# Fitting a nanobody to a streptococcal bacteriocin immunity protein

How does a binder grip a patch of helices and loops where greasy side chains lie among charges and exposed backbone? Covering the greasy parts pays, but each polar group taken out of water needs a new partner. Our target, a bacteriocin immunity protein from Streptococcus, poses this problem.

Target: MVSKLKSELKTELMTVLSDCQVKKTSDLHSLFAKYSATLEEAKSEREVITIAAQLSQSLSIYLMGHRYEAPKSVVDFGVWLSKYPSLKRGQLAPLLMLAQSLAGPL

Starting nanobody: QLQLVESGGGLVQAGGSMRLSCAASGFSGNGAIGWHRQAPGKQRELVAKIYGGSTSYDDSVKGRFTISRDNTKNTVYLQMNSLKVEDTAVYYCAANDVDDGWLKIYWGQGTQVTVSS

The two are predicted to dock like this:
């Protein structure tokens, strides 16, 4: 269970970090790189869930501050994360707004 | 560049029907397109959107409004039936589209819908 969420989150983070638009956007790159590094040190399901919740909050703040405009890979990541049932409802609320808004549809 | 032009608004009696159109020139099809509305003194709210054949609606309009797309004309429609005075608002077409790897949102100028009792 914990290894599946950690593995999936790692894969999605690597996709975002490899995006050339993210690499050109230093605050976005730093945000995702920080959480990628923190994820590598996680040893338990609780730690992975905490990291995902913190990332969800940080990403929501970024999107709200940038009119919900971001590189496509970042938006896709946010929508992906909003669909994970293992996160607590309060931790998903900002990303559920993204999934329902025009700015964040797939 | 993506440009959105609404048409079809006007005055209608409660219980009536009206169809709004949004001409979406330059829309790549890689994002969502839909309708927001703003009543006097209220915040702008999402009414309906369509993305890749999937539609979603605000609860207040479910069963009464239908969004559709004509891909041959790059046009999105909002069919509004059983109109209520509470539906009175300026209706805005809006779309996401990808621009140089970024997802951006575009707005039309709006069209007035007035429902009289």
């Amino acid at each position: 269970m914990v290894s599946k969420l950690k593995s999936e989150l790692k894969t999605e983070l690597m996709t975002v970090l490899s995006d050339c638009q993210v690499k050109k956007t230093s605050d976005l790159h730093s945000l995702f790189a920080k959480y990628s590094a923190t994820l590598e040190e996680a040893k338990s399901e609780r730690e992975v869930i905490t990291i995902a919740a913190q990332l969800s909050q940080s990403l929501s703040i970024y999107l709200m501050g940038h009119r919900y405009e971001a590189p496509k890979s970042v938006v896709d990541f946010g929508v992906w994360l909003s669909k994970y049932p293992s996160l607590k409802r309060g931790q998903l609320a900002p990303l559920l707004m993204l999934a329902q808004s025009l700015a964040g549809p797939l | 560049q993506l440009q959105l032009v609404e048409s079809g608004g006007g005055l209608v009696q409660a219980g009536g029907s009206m169809r709004l159109s949004c001409a979406a020139s330059g829309f790549s099809g890689n994002g969502a397109i839909g309708w927001h509305r703003q009543a006097p003194g209220k915040q702008r709210e999402l009414v309906a959107k369509i993305y890749g054949g999937s539609t979603s609606y605000d609860d207040s309009v479910k069963g009464r409004f239908t969004i559709s797309r004509d891909n041959t004309k790059n046009t999105v429609y909002l069919q509004m039936n059983s109109l209520k005075v509470e539906d009175t608002a300026v209706y805005y077409c809006a779309a996401n589209d990808v621009d140089d790897g970024w997802l951006k949102i575009y707005w039309g100028q709006g069209t007035q819908v007035t429902v009289s009792s």

Every structure and outcome here is computed, and none has been confirmed by experiment. Numbering runs sequentially along each chain, without an antibody scheme, and residues are the binder's unless marked as the target's.

At the start, CDR3 makes most of the contacts, with help from CDR2. Each trial mutates the baseline, the best design so far, and only improvements carry forward.

## 1. D100->I

Suppose we drop D100->I from the panel. Do we miss a better binder?

Result: No, predicted binding declines. In CDR3, D100 hydrogen-bonds through its backbone to target Q21. The variant has no reliable pose, so contacts cannot explain the loss.

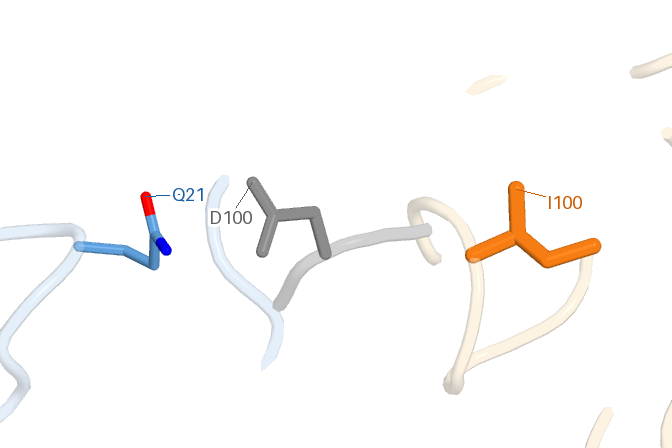
D100->I overlaid on the earlier pose near target Q21, with the old side chain gray, the new one orange and target residues blue. The close-ups each come from a single predicted structure, whose polar contacts are dashed; the text follows the consensus of the predictions, so the two can differ.

## 2. G101->H

Is complex formation favoured or disfavoured by G101->H?

Result: Disfavoured, in the prediction. G101 makes a backbone-to-backbone hydrogen bond with target K72, while the variant cannot be placed confidently. CDR3 may need glycine's flexibility here.

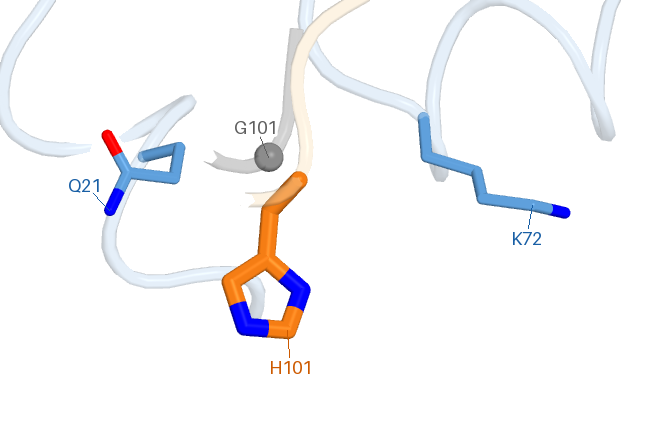
G101->H beside target Q21 and K72.

## 3. I105->N

Following I105->N, how does the binder compare with the baseline?

Result: It is predicted to bind better and becomes the baseline. This CDR3 position keeps its backbone hydrogen bond to target E69, and the new amide adds one to the backbone of target R67. Satisfying that polar group, which isoleucine's side chain cannot do, probably explains the gain.

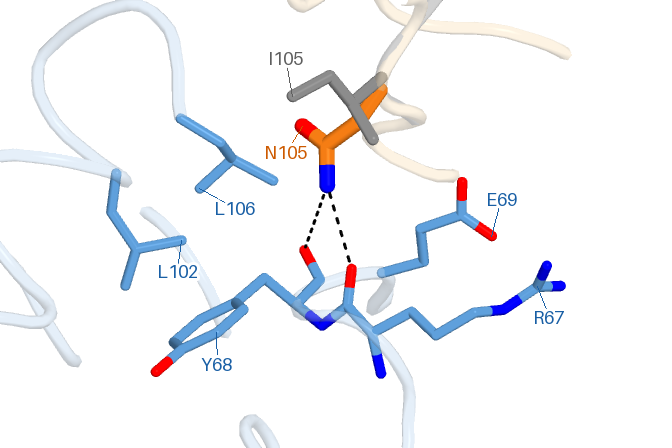
I105->N among target R67, Y68 and E69.

## 4. N105->R

Would discarding N105->R cost us a better binder?

Result: No, modelled binding weakens. Asparagine's hydrogen bonds to target R67 and E69 give way to an uncertain pose. Arginine also donates hydrogen bonds, but may be too long for this spot.

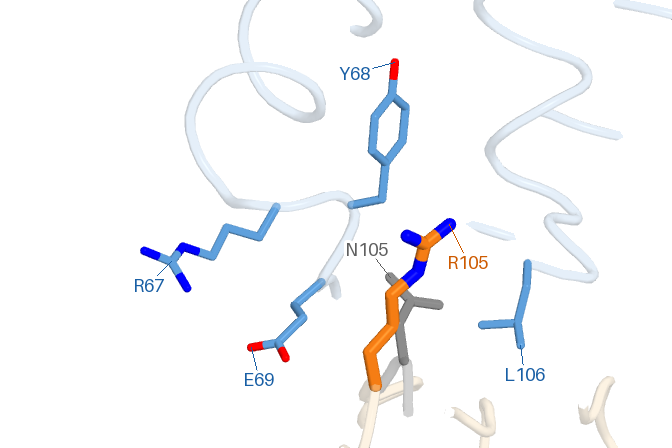
N105->R near target R67, Y68 and E69.

## 5. A32->G, Y51->L, N105->T

Do A32->G, Y51->L and N105->T together favour or disfavour the complex?

Result: They are predicted to disfavour it. Position 32 in CDR1 only grazes the target either way. In CDR2, leucine rests on target A103, where the baseline's tyrosine has no steady contact. T105 loses both of asparagine's hydrogen bonds, a plausible cause, though not isolated here.

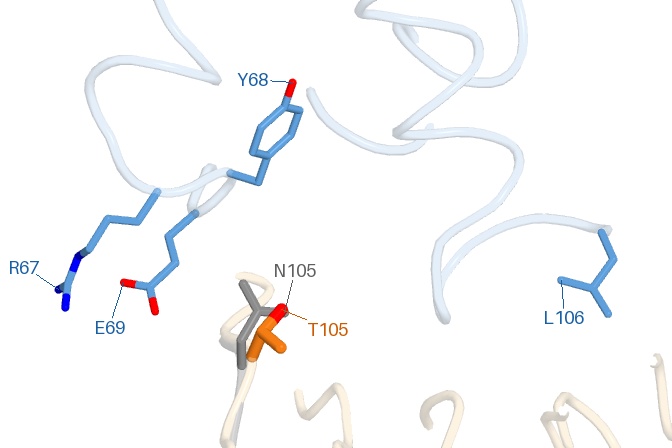
N105->T with target R67, Y68 and E69.

## 6. K104->R

How does binding after K104->R compare with the baseline?

Result: It is computed to be comparable, so lysine stays. Both side chains lie against target E69, and arginine adds a salt bridge. The cost of shedding water may cancel that attraction.

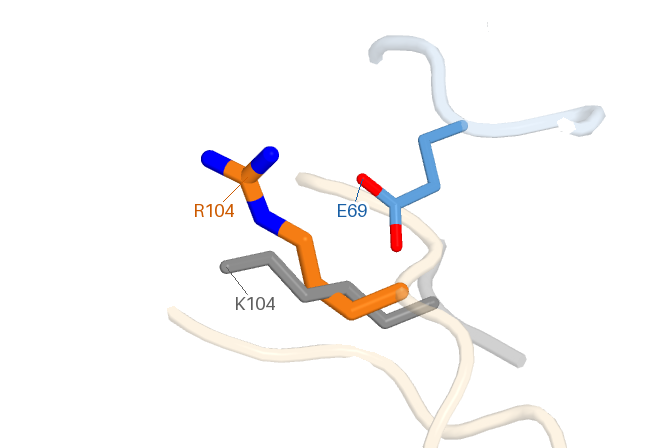
K104->R beside target E69.

## 7. A32->R, I33->L, L103->M

Suppose we drop the combination A32->R, I33->L and L103->M. Do we miss a better binder?

Result: Yes, predicted binding improves, and all three enter the baseline. R32 packs against target L106, whereas alanine only brushes target A103. L33 gains a faint touch on target L106. M103 keeps leucine's backbone bond to target A70 and contact with target V75, and its flexible chain also reaches target K72.

The pose shifts, letting framework H36 and CDR2's K49 hydrogen-bond to the backbone of target P105 and L106, respectively. No single mutation can claim the credit.

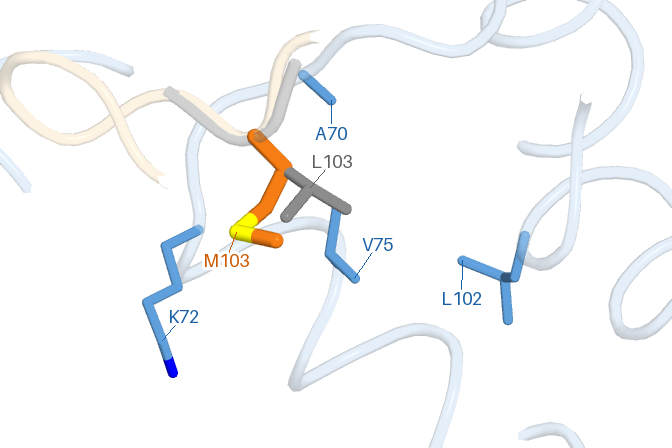
L103->M among target A70, K72 and V75.

## 8. G101->Y

Does G101->Y favour or disfavour complex formation?

Result: It strongly disfavours the modelled complex. Glycine's backbone pairs with target K72, but with tyrosine no dependable pose emerges. Again, a side chain may distort the loop.

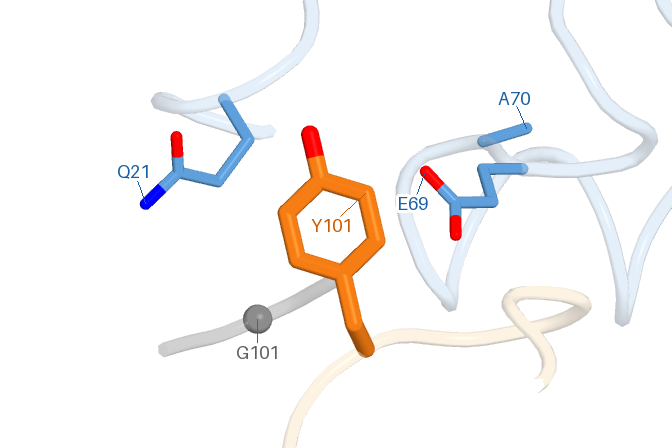
G101->Y overlaid on the earlier pose, with target Q21, E69 and A70.

## 9. R32->Y

Where does R32->Y leave the binder relative to the baseline?

Result: It is expected to bind far worse. Arginine lies against target L106, while tyrosine meets target P105 instead. The pose shifts, separating H36 from target P105 and A94 from target L106. The rigid ring seems to unsettle its neighbours' grip.

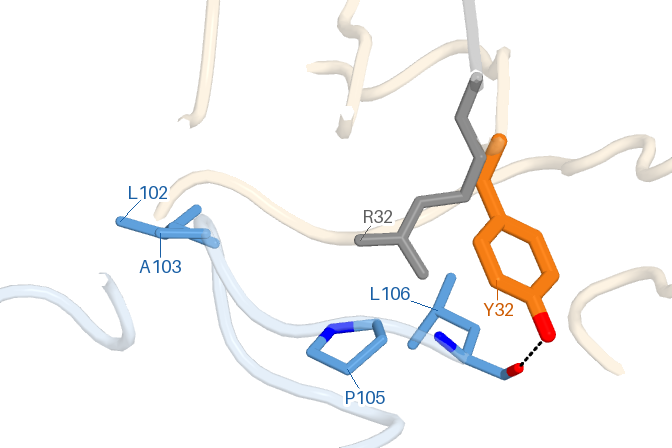
R32->Y near target P105 and L106.

## 10. K104->W

If we set K104->W aside, are we overlooking a better binder?

Result: No, predicted binding falls sharply. Lysine rests on target E69, and the variant has no trustworthy pose. Since arginine is tolerated, a flexible positive chain probably suits this acidic neighbour better than a bulky ring.

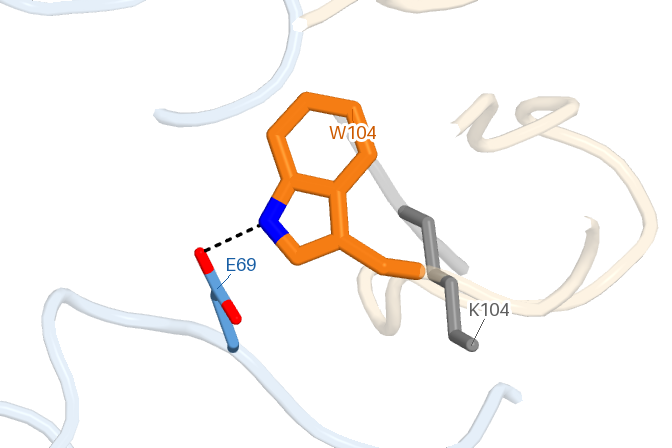
K104->W beside target E69.

## 11. M103->L, K104->R, N105->R

Is the complex favoured or disfavoured by M103->L, K104->R and N105->R?

Result: Heavily disfavoured, as computed. L103 loses target K72, R104 forms a salt bridge with target E69, and R105 trades the bond to target R67 for packing against target Y68. H36 and K49 also lose their hydrogen bonds. The earlier single mutations cast more suspicion on R105 than on R104.

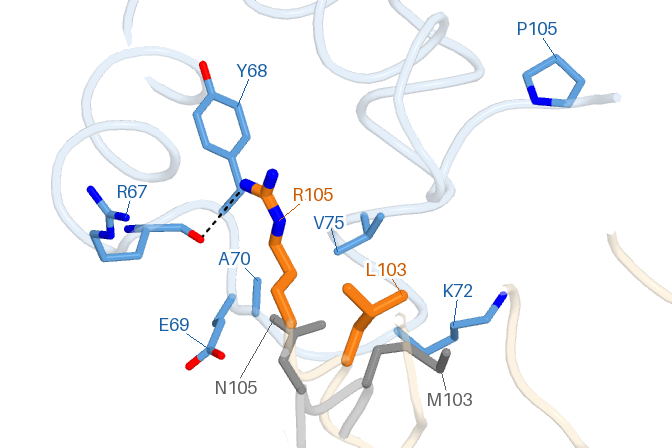
M103->L and N105->R with target R67, Y68, E69, K72 and V75.

## 12. N96->R

Following N96->R, how does binding compare with the baseline?

Result: It is predicted to be better, and R96 carries forward. In the baseline, CDR3's N96 merely grazes target L106. Arginine hydrogen-bonds to the backbone of target Y68, L102 and A103, and packs against target Y68 and A103. Its reach and multiple donors likely let it bridge separate stretches of carbonyls.

R32 also gains a bond to the backbone of target L106, although W102 loses contact with target T25, and M103 with target K72.

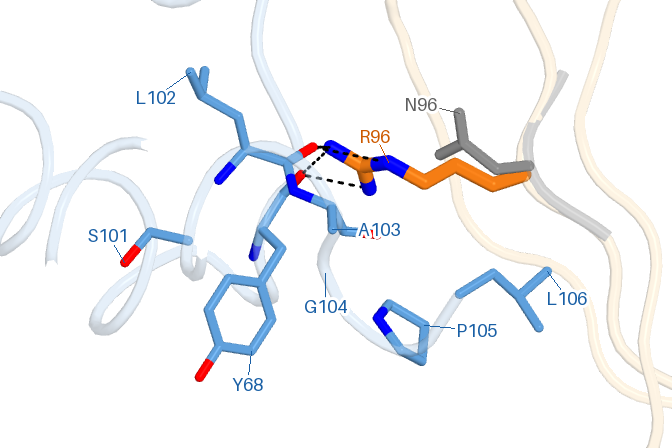
N96->R among target Y68, L102 and A103.

## 13. R32->A, S56->K, W102->Y

Would dropping the set R32->A, S56->K and W102->Y mean missing a better binder?

Result: No, computed binding declines. A32 gives up target L106, and K56 in CDR2 gains only a glancing contact with target Q100. Y102 keeps tryptophan's packing against target E69, A70 and P71 but loses target Q21, hydrogen bond included. H36, K49 and A94 lose contacts too, so the blame may be shared.

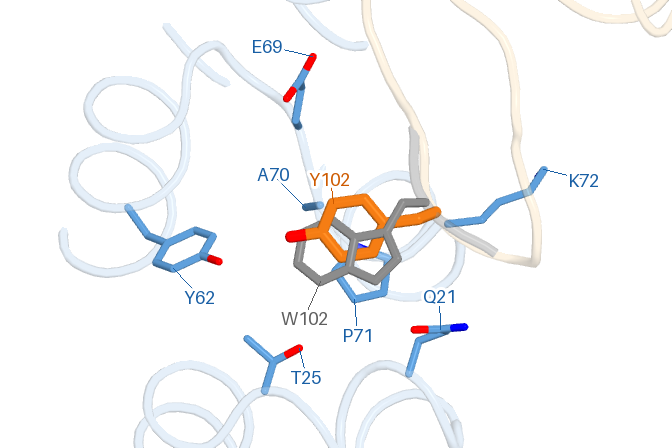
W102->Y with target Q21, E69, A70 and P71.

## 14. R32->M, A95->Y, R96->L

Do R32->M, A95->Y and R96->L help or hinder complex formation?

Result: They are predicted to hinder it greatly, leaving no reliable pose. Neither methionine nor leucine can replace the arginines' hydrogen bonds to the target's backbone. Tyrosine adds bulk where A95 just brushes target L106. Any of these could contribute.

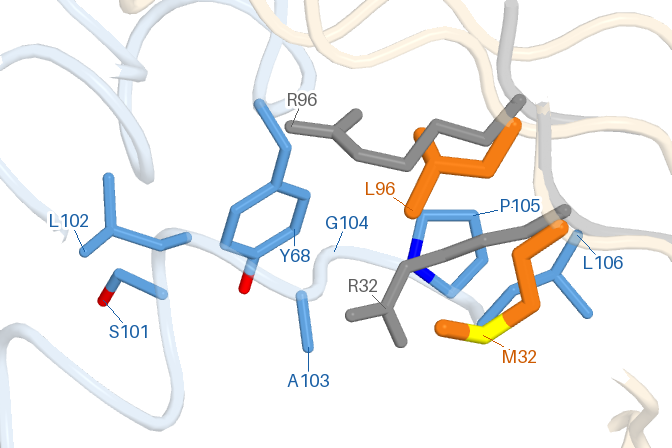
R96->L and R32->M overlaid on the earlier pose, with target Y68, L102, A103 and L106.

## 15. R32->H, W102->L, N105->H

With R32->H, W102->L and N105->H, how does the binder compare?

Result: Its modelled binding is far worse than the baseline's. The replaced side chains hydrogen-bond to target L106, Q21 and R67, respectively. The variant's placement is uncertain, and we cannot separate the three effects.

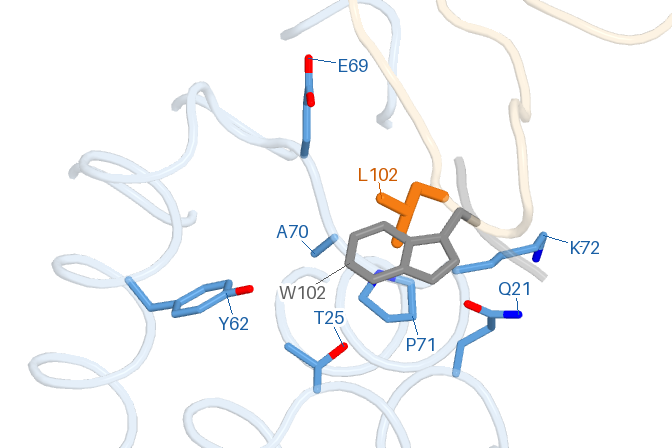
W102->L near target Q21, E69, A70 and P71.

## 16. N105->D

If N105->D leaves the panel, does a better binder go with it?

Result: No, predicted binding drops steeply. Aspartate still touches target P105 but loses the bonds to target R67 and E69, while R32 and R96 each lose a hydrogen bond. Though shaped like asparagine, it lacks the amide donor, and its charge may repel target E69.

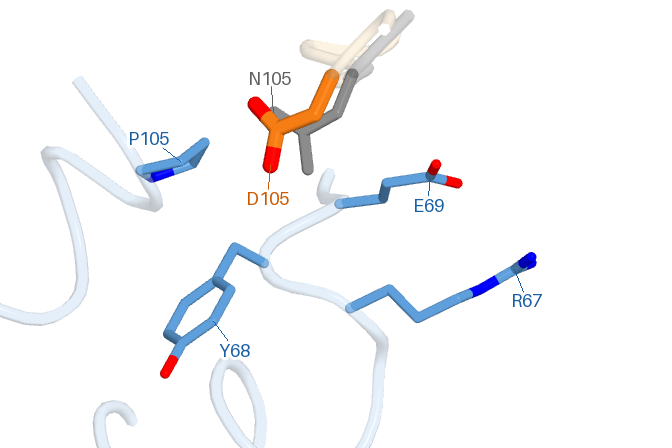
N105->D among target R67, E69 and P105.

## 17. G101->R

Is association favoured or disfavoured by G101->R?

Result: Strongly disfavoured, by prediction. The backbone bond to target K72 survives, and V98 and M103 gain contacts with that residue. Yet R32 loses its bond to target L106, and H36 releases target P105. Accommodating a side chain here may disturb the interface elsewhere.

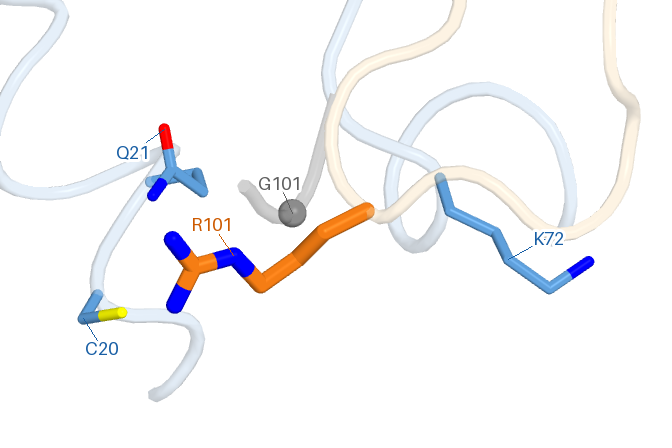
G101->R beside target C20, Q21 and K72.

## 18. R32->Y, R96->N, N105->I

After R32->Y, R96->N and N105->I, how does binding stand against the baseline?

Result: It is expected to be far worse, and no convincing pose emerges. All three replaced side chains hydrogen-bond to the target's backbone. The outcome agrees with the earlier single comparisons at each position.

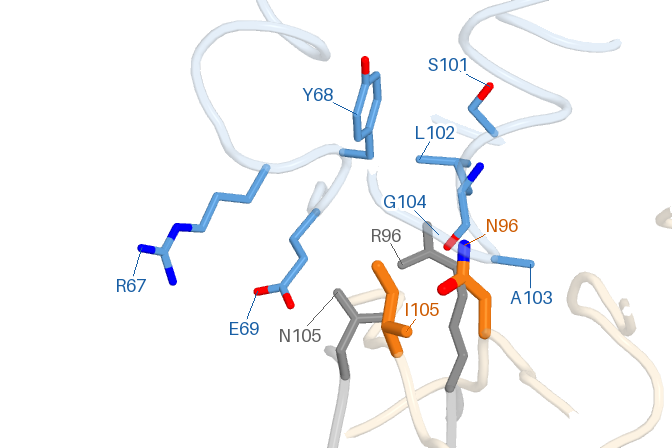
R96->N and N105->I with target R67, Y68, E69, L102 and A103.

## What this target wants

The best design comes from trial 12. It carries A32->R, I33->L, N96->R, L103->M and I105->N, has a confidently modelled interface, and is predicted to bind far better than the start.

Final nanobody: QLQLVESGGGLVQAGGSMRLSCAASGFSGNGRLGWHRQAPGKQRELVAKIYGGSTSYDDSVKGRFTISRDNTKNTVYLQMNSLKVEDTAVYYCAARDVDDGWMKNYWGQGTQVTVSS

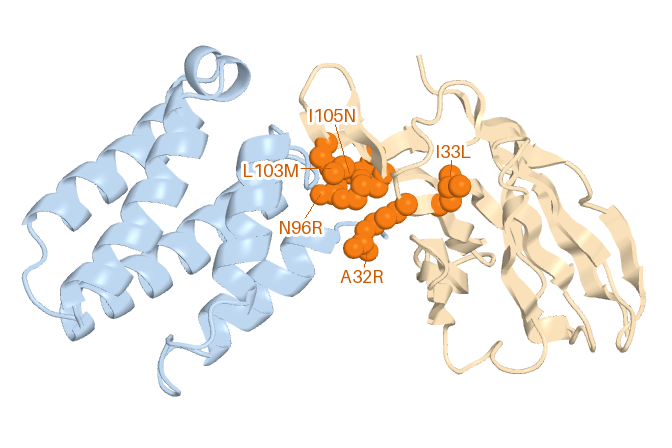
The whole final complex, with the target pale blue, the binder pale orange and side chains that differ from the start as orange spheres.

Above all, the predictions favour side chains that donate hydrogen bonds to the target's backbone: a long arginine at 96 and a short, neutral asparagine at 105. They also favour arginine at 32, which holds the target's terminal P105 and L106 together with H36 and K49.

Along CDR3, they favour keeping D100, glycine at 101 and a flexible positive residue at 104. Tryptophan at 102 and methionine at 103 supply packing, though their support comes only from combined mutations.

They argue against large side chains at 101, isoleucine at 100, tyrosine at 32, tryptophan at 104, and aspartate, arginine or isoleucine at 105. Judge each new contact alongside what the rest of the interface gives up.